The starting design was a 121-residue nanobody set against the largely helical surface of small ribosomal subunit protein uS15.

Target sequence: MDQSERSAVIEEYRTHEGDSGSSEVQIALLTARIAELTEHLREHKHDHSSRRGLLKMVGQRRRLLNYLNSEDVNRYREIISKLGLRK

Starting nanobody: EVQLVESGGGVVQPGGSLRLSCAASGFTVKWALMYWYRQAAGIERELIASIAVFGRTKYVDSVKGRFTISRDNSENTMYLQMNSLRAEDTGLYYCAALAILSVDSPPHDYWGQGTLVTVSS

The two are predicted to dock like this:
């Protein structure tokens, strides 16, 4: 994911104009990275380092989602819906 | 539930054009890695085109320059524009998506039912 792609994700998922680090933004960035790494692994099935990285990012996103759910269930539901994720 | 519904198949003459659609529900096409496959009678299903999260497209050589994959995020739909069709393009065309559906697990593949394209004189 290059810098312009990263900036586009931040712009779409920010909760206010200056937001570049909220839970929503972090979850969205992880989701984009998970998608890219999943594509990589479909072409490189034996890249175990990247597979470990994928599983780590899925876990990181899960922890952020659980944190957001505990802080504000409406924000949690909104980001789940917007990203097309399911618990 | 995730659903992918293909449409737009039909019978065309060689050199003709068709536009296939893949309407998605249960996930957002913007954040999915999406594919078109085709299957001719007696042959394994063949990946022919893909579109990545940030819009990068890939094509197999046999369709490159003739087929264009695209998506419309506002309609949650992927398209395959097929131009200069040939008899060897005849087959059942499937859309597929790698959608991120679970908080706790890696992404998982979903398939449509297919739409038939017949190129004959």
């Amino acid at each position: 994911m290059d810098q312009s792609e990263r900036s586009a994700v931040i712009e779409e998922y920010r909760t206010h104009e200056g937001d570049s680090g909220s839970s929503e933004v972090q979850i969205a960035l992880l989701t984009a990275r998970i998608a890219e790494l999943t594509e990589h692994l479909r072409e490189h099935k034996h890249d175990h380092s990247s597979r470990r990285g994928l599983l780590k990012m899925v876990g990181q996103r899960r922890r952020l989602l659980n944190y957001l759910n505990s802080e504000d269930v409406n924000r949690y539901r909104e980001i789940i819906s917007k990203l097309g994720l399911r618990k | 539930e995730v659903q992918l519904v293909e449409s737009g198949g039909g019978v065309v003459q060689p050199g003709g054009s068709l536009r296939l659609s893949c309407a998605a529900s249960g996930f957002t096409v913007k954040w999915a890695l999406m594919y078109w496959y085709r299957q001719a009678a007696g042959i394994e299903r063949e990946l022919i085109a893909s579109i990545a999260v940030f819009g990068r497209t890939k094509y197999v050589d046999s369709v490159k320059g003739r087929f264009t994959i695209s998506r419309d995020n506002s309609e949650n739909t992927m398209y395959l524009q097929m131009n200069s069709l040939r008899a060897e393009d005849t087959g059942l065309y499937y859309c597929a998506a790698l959608a991120i559906l679970s908080v706790d697990s890696p992404p998982h593949d979903y398939w449509g039912q297919g739409t038939l394209v017949t190129v004959s004189s």

Residues are numbered sequentially along each chain, not by an antibody scheme. All structures and binding effects described here were computed and would need confirming by experiment.

In the binder's CDR1, Trp31 lay against target Tyr13, Ala32 and Leu83, and Lys30 paired with target Glu12. In CDR2, Phe54 covered a patch that included target Met1, Val9 and Ala32. CDR3 rested Pro107 on target Ile34 and Thr38 and hydrogen-bonded to the backbone of target Arg86. This design was the first baseline.

## Round 1: W31V and A52Y

For the W31V, A52Y variant, the predicted strength of binding shrank. No reliable pose emerged, so its contacts are unknown. Valine could not have kept the hydrogen bond from Trp31 to target Tyr13, and tyrosine may have crowded target Glu39, which Ala52 had only grazed. Either replacement could have been responsible, and neither was kept.

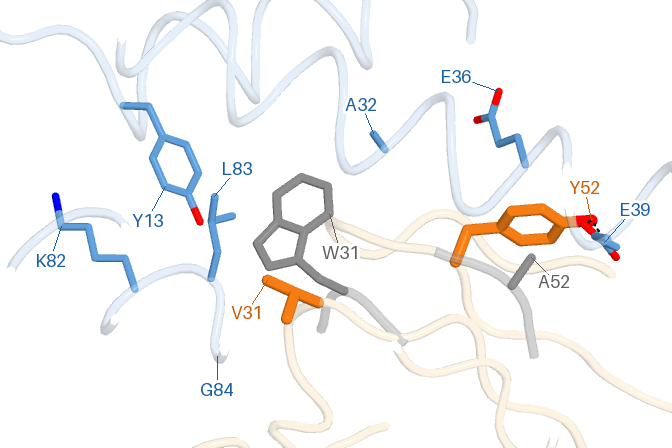
W31V and A52Y near target Tyr13, Glu39 and Leu83, with old side chains gray, new ones orange and target residues blue. Only one of the repeated predictions is pictured each time, with dashes for its possible hydrogen bonds; only those that persist from model to model count as bonds in the text.

## Round 2: W31Y, F54R and P107S

Under W31Y, F54R and P107S, computed affinity for the target went down. Each original residue had pressed a ring against the target, and each replacement was more polar. Loss of nonpolar packing is a plausible cause, but the variant could not be placed with confidence. The baseline stood.

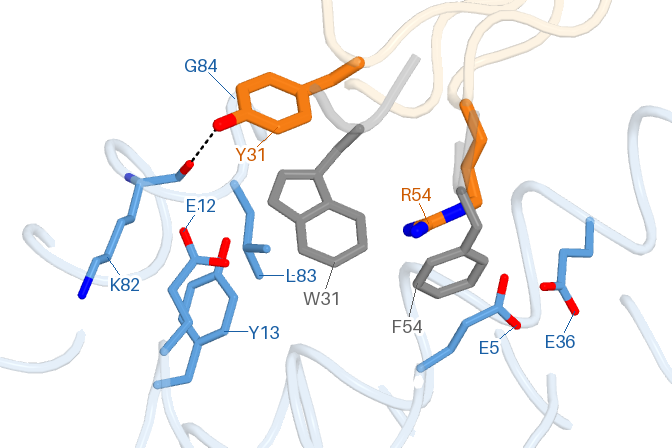
W31Y and F54R near target Glu5, Tyr13, Glu36 and Leu83.

## Round 3: S105E and D109E

Against the baseline, S105E with D109E was predicted to leave binding about the same. Glu109 preserved the salt bridge to target Arg42 despite its extra methylene, while Glu105 gave up only a glancing contact with target Val58. Neither was carried forward.

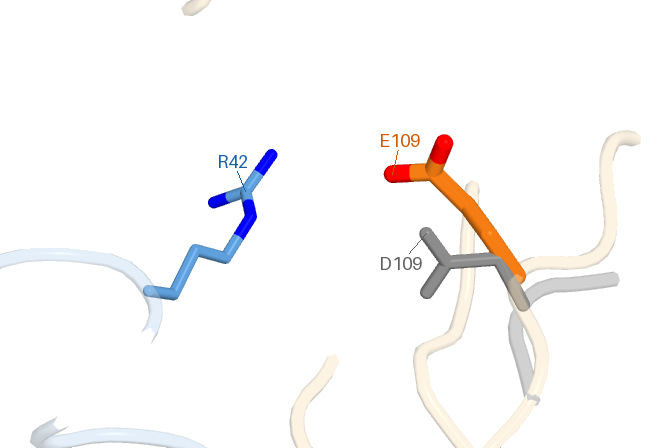
D109E beside target Arg42.

## Round 4: K30R, L101T and S105K

Modelled engagement of the target by the K30R, L101T, S105K variant intensified greatly. Arg30 kept the salt bridge to target Glu12, Thr101 added a second hydrogen bond to target Arg86, and Lys105, like serine, merely brushed target Val58. Elsewhere, binder Thr28 met target Leu83 and binder Arg56 paired with target Glu39, while binder Ile100 left target Ala35.

The added polar bonds may explain the gain, though no single replacement can be credited. All three entered the baseline.

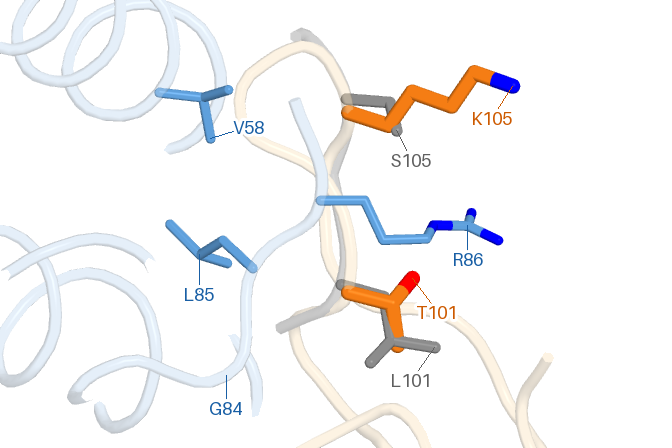
L101T and S105K with target Val58, Leu85 and Arg86.

## Round 5: A52N and K105S

Following A52N and K105S, predicted affinity increased over the baseline. Asn52 hydrogen-bonded to target Glu39, which alanine had scarcely reached, and the restored Ser105 stayed peripheral. Binder Arg56 moved from target Glu39 to Asp2 and Glu5, and binder Pro106 settled on target Leu54. Binder Phe54 lost target Val9, and Thr101 lost its main-chain pairing with target Arg86.

An amide donor suits a carboxylate, although its effect was not isolated. Both replacements were kept.

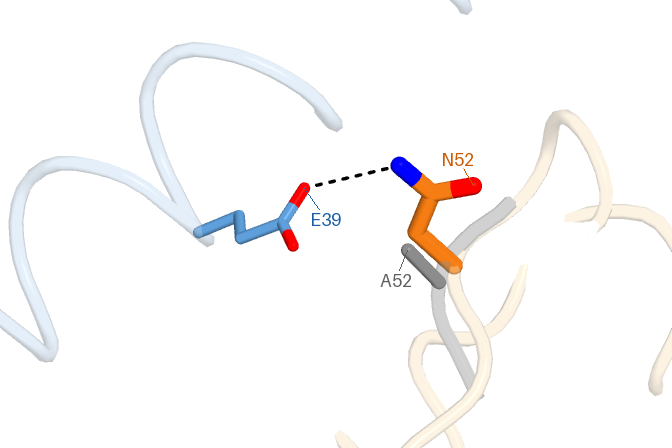
A52N beside target Glu39.

## Round 6: I100Q

With I100Q in place, predicted binding rose. Isoleucine had leaned on target Leu85, whereas glutamine lay against target Ile34 and hydrogen-bonded to target Arg61 and the backbone of Thr31. Binder Thr101 and Val103 also regained main-chain bonds to target Arg86. The site apparently offered polar partners that a hydrocarbon could not satisfy. Gln100 joined the baseline.

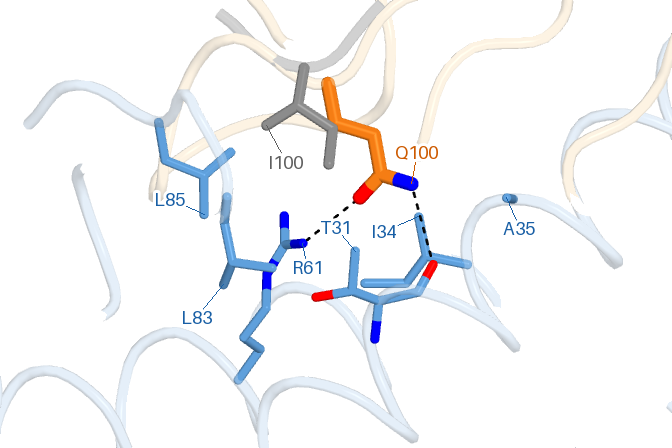
I100Q among target Thr31, Ile34, Arg61 and Leu85.

## Round 7: W31H

For the W31H variant, the computed strength of binding shrank. Histidine kept the hydrogen bond to target Tyr13 and the packing against Tyr13 and Thr31, and it reached target Leu83, but it lost target Val9 and Ala32. Since the hydrogen bond survived, the broad indole surface probably mattered in its own right. Trp31 stayed.

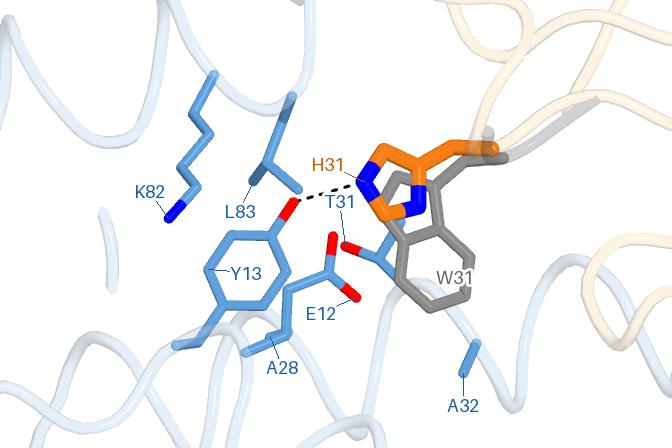
W31H among target Tyr13, Thr31, Ala32 and Leu83.

## Round 8: R56W

Under R56W, predicted affinity held steady. Salt bridges to target Asp2 and Glu5 gave way to a hydrogen bond to Glu5. Ion pairs near a chain end often yield little because water competes for both charges, which may explain the even exchange. The baseline kept Arg56.

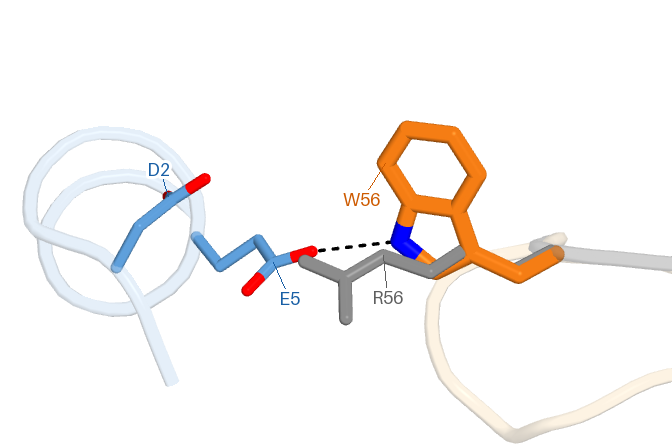
R56W beside target Asp2 and Glu5.

## Round 9: L98K

L98K was predicted to leave the nanobody about as good a binder as the baseline. Lysine lay against target Thr38 as leucine had, its methylene chain presumably standing in for the branched hydrocarbon. It was not adopted.

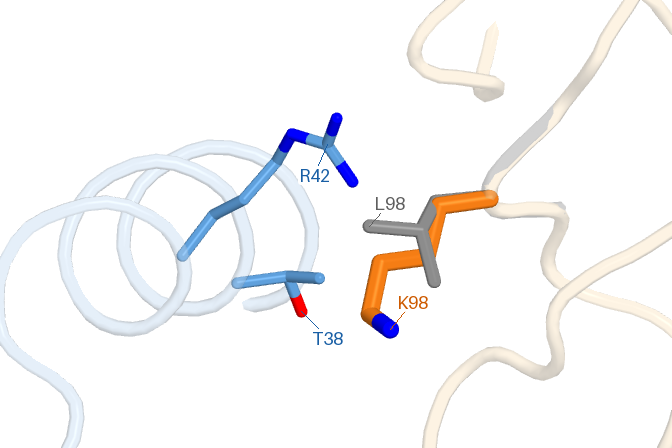
L98K near target Thr38 and Arg42.

## Round 10: G26Y

Modelled engagement of the target by the G26Y variant persisted essentially unchanged. Glycine had skimmed target Gly84 and Arg86, and tyrosine packed against the latter. Extra contact at this edge seemed to be worth little, and Gly26 remained.

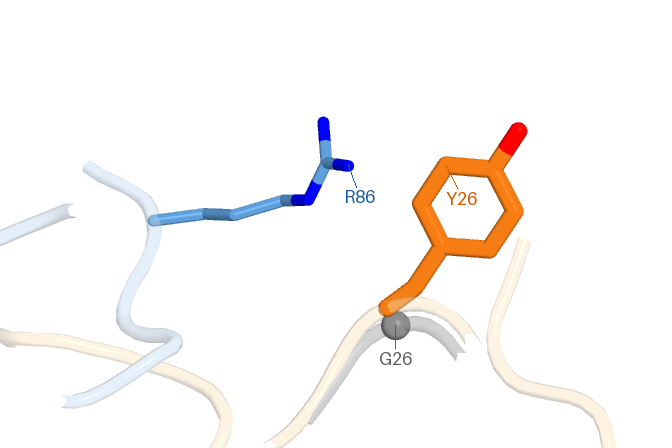
G26Y beside target Arg86.

## Round 11: Y35V

Following Y35V, computed affinity was maintained. Tyrosine had both hydrogen-bonded to and rested on target Arg42, which valine hardly reached. Binder Leu33 shifted from target Thr38 to Arg42, and binder Phe54 picked up target Glu36, perhaps compensating. The baseline was unaltered.

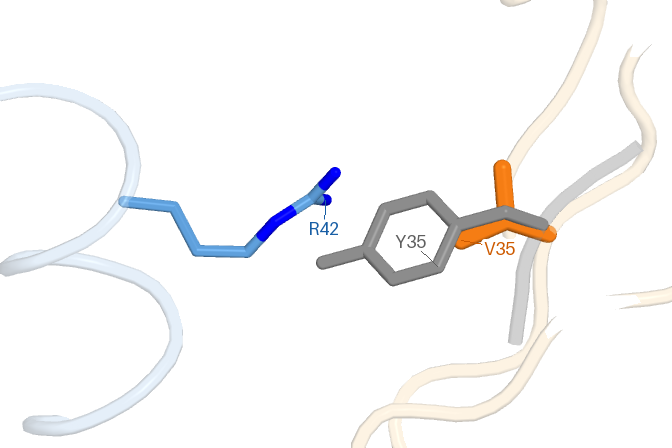
Y35V beside target Arg42.

## Round 12: L33I and Q100E

With L33I and Q100E in place, predicted binding fell. Ile33 held target Glu39 but lost Thr38. Glu100 formed a salt bridge with target Arg61, yet gave up target Ile34 and the backbone bond to Thr31. A carboxylate cannot donate a hydrogen bond as an amide does, so the new ion pair may have been a poor trade, although Ile33 could also have been responsible. Both were set aside.

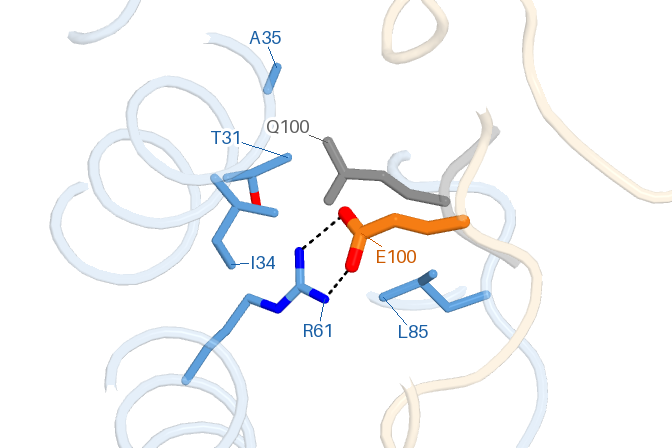
Q100E among target Thr31, Ile34 and Arg61.

## Round 13: R30Y, T101I and D104Y

For the R30Y, T101I, D104Y variant, the expected strength of binding shrank. Tyr30 lost the salt bridge to target Glu12 and found no stable partner. Ile101 retained the main-chain bond to target Arg86, and Tyr104 gained packing against target Arg62 and Lys87, while binder Gln100 slipped off target Ile34. The lost charge pair is one plausible cause among several. None of the three was kept.

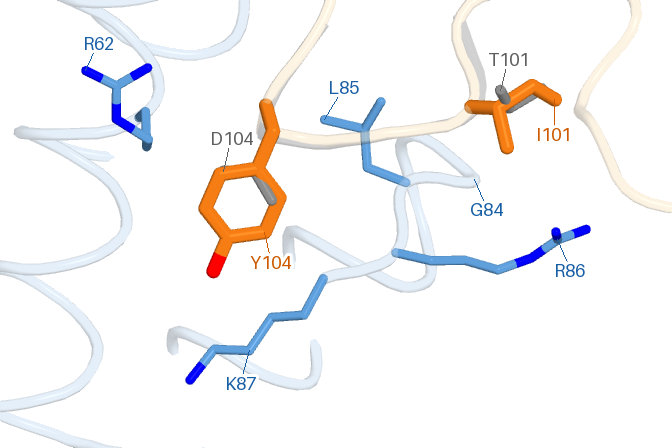
T101I and D104Y near target Arg62, Arg86 and Lys87.

## Round 14: S102G

Under S102G, modelled affinity held steady. Both residues made only faint contact with target Arg61, Leu85 and Arg86, suggesting that the hydroxyl did little. Binder Tyr35 lost its hydrogen bond to target Arg42 without evident cost, in keeping with round 11. Ser102 was retained.

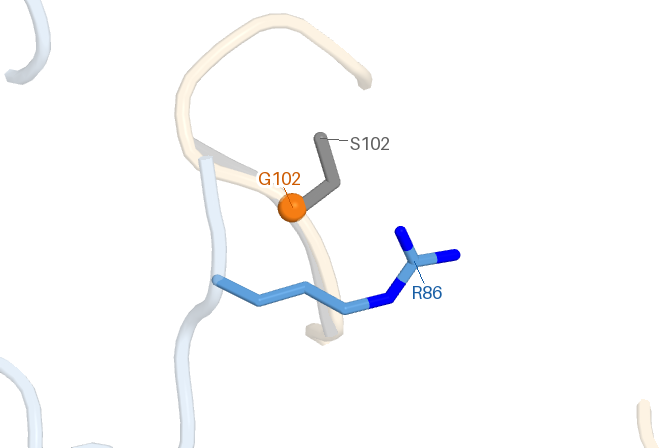
S102G beside target Arg86.

## Round 15: L33I and P107I

Against the baseline, L33I with P107I was predicted to make a poorer binder. Ile107 covered target Ile34 and Thr38 as proline had, but binder Ile33 and Leu98 both lost target Thr38. Binder Gln100 and Val103 also lost their packing on target Ile34 and Arg86, respectively. Removing the rigid proline may have loosened CDR3, though L33I was also present in the weaker variant of round 12. The baseline stood.

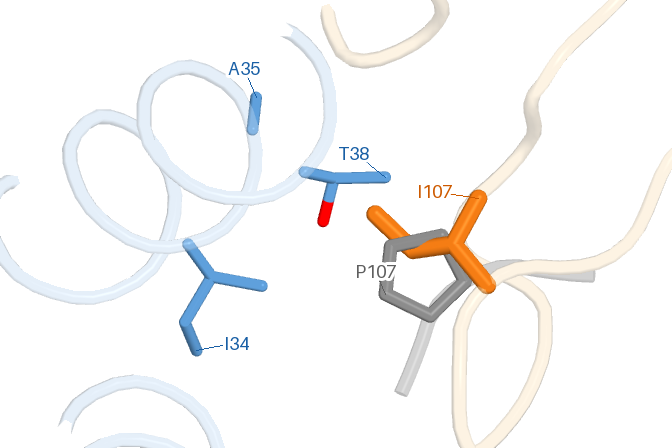
P107I against target Ile34, Ala35 and Thr38.

## Round 16: R56K and P107G

Computed engagement of the target by the R56K, P107G variant waned. Lys56 no longer held target Asp2 and Glu5, and Gly107 left target Ile34 and Thr38, although binder Pro106 gained target Val58. Because R56W had shed the same salt bridges harmlessly, the missing proline is the likelier cause, but it was not tested alone. Neither replacement was kept.

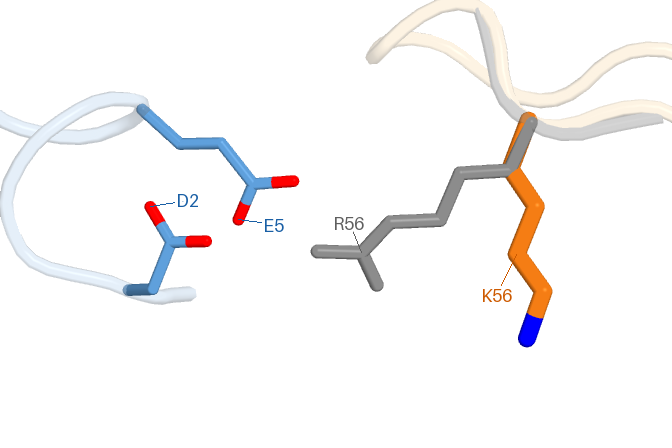
R56K near target Asp2 and Glu5.

## Round 17: L98Q

Following L98Q, predicted affinity was maintained at about the baseline level. Glutamine preserved the contact with target Thr38 and added a hydrogen bond to target Arg42, which perhaps only repaid the cost of stripping water from the amide. Leu98 remained.

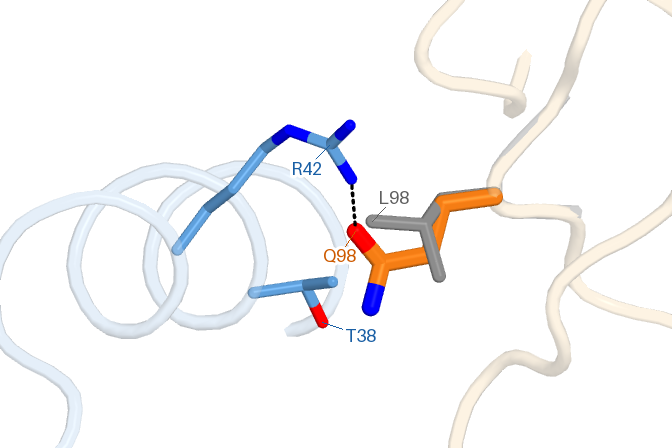
L98Q near target Thr38 and Arg42.

## Round 18: G26H

With G26H in place, modelled binding stayed level. Histidine, like glycine, only grazed target Gly84 and Arg86, consistent with a tolerant position at the rim. It was not carried forward.

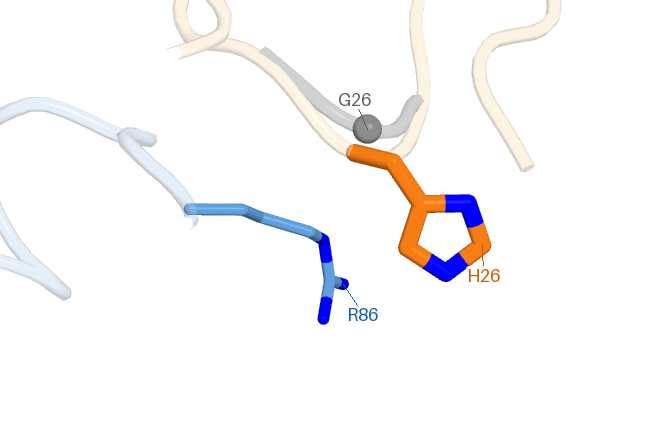
G26H beside target Arg86.

## The best design and its interface

The best design was that of round 6, which differed from the start by K30R, A52N, I100Q and L101T and was predicted to bind far better.

Final nanobody: EVQLVESGGGVVQPGGSLRLSCAASGFTVRWALMYWYRQAAGIERELIASINVFGRTKYVDSVKGRFTISRDNSENTMYLQMNSLRAEDTGLYYCAALAQTSVDSPPHDYWGQGTLVTVSS

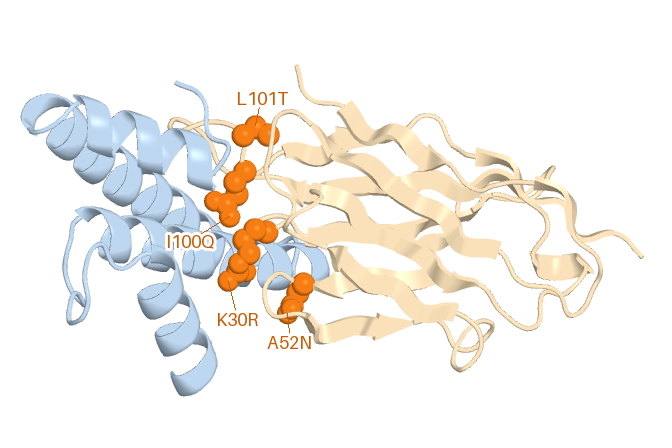
The final complex, with the target pale blue, the binder pale orange and side chains that differ from the start as orange spheres.

The predictions favor a binder that combines broad packing with well-placed neutral polar groups. The clearest preferences, each from a single replacement, were tryptophan at binder position 31, spanning target Val9, Tyr13 and Ala32, and glutamine at 100, linking target Thr31 and Arg61. Combined replacements gave less direct support to arginine at 30 facing target Glu12, asparagine at 52 facing target Glu39, and threonine at 101, where CDR3 paired with the backbone of target Arg86. Similar evidence favored keeping the nonpolar surfaces of binder Leu33, Phe54 and Pro107.

Binder positions 26, 35, 56, 98, 102, 105 and 109 each tolerated at least one replacement, and added contacts at 26 and 98 brought no predicted gain. The changes to avoid are a smaller side chain at 31 and, more tentatively, a bulky one at 52, an acid at 100, isoleucine at 33, loss of the positive charge at 30 and removal of the proline at 107.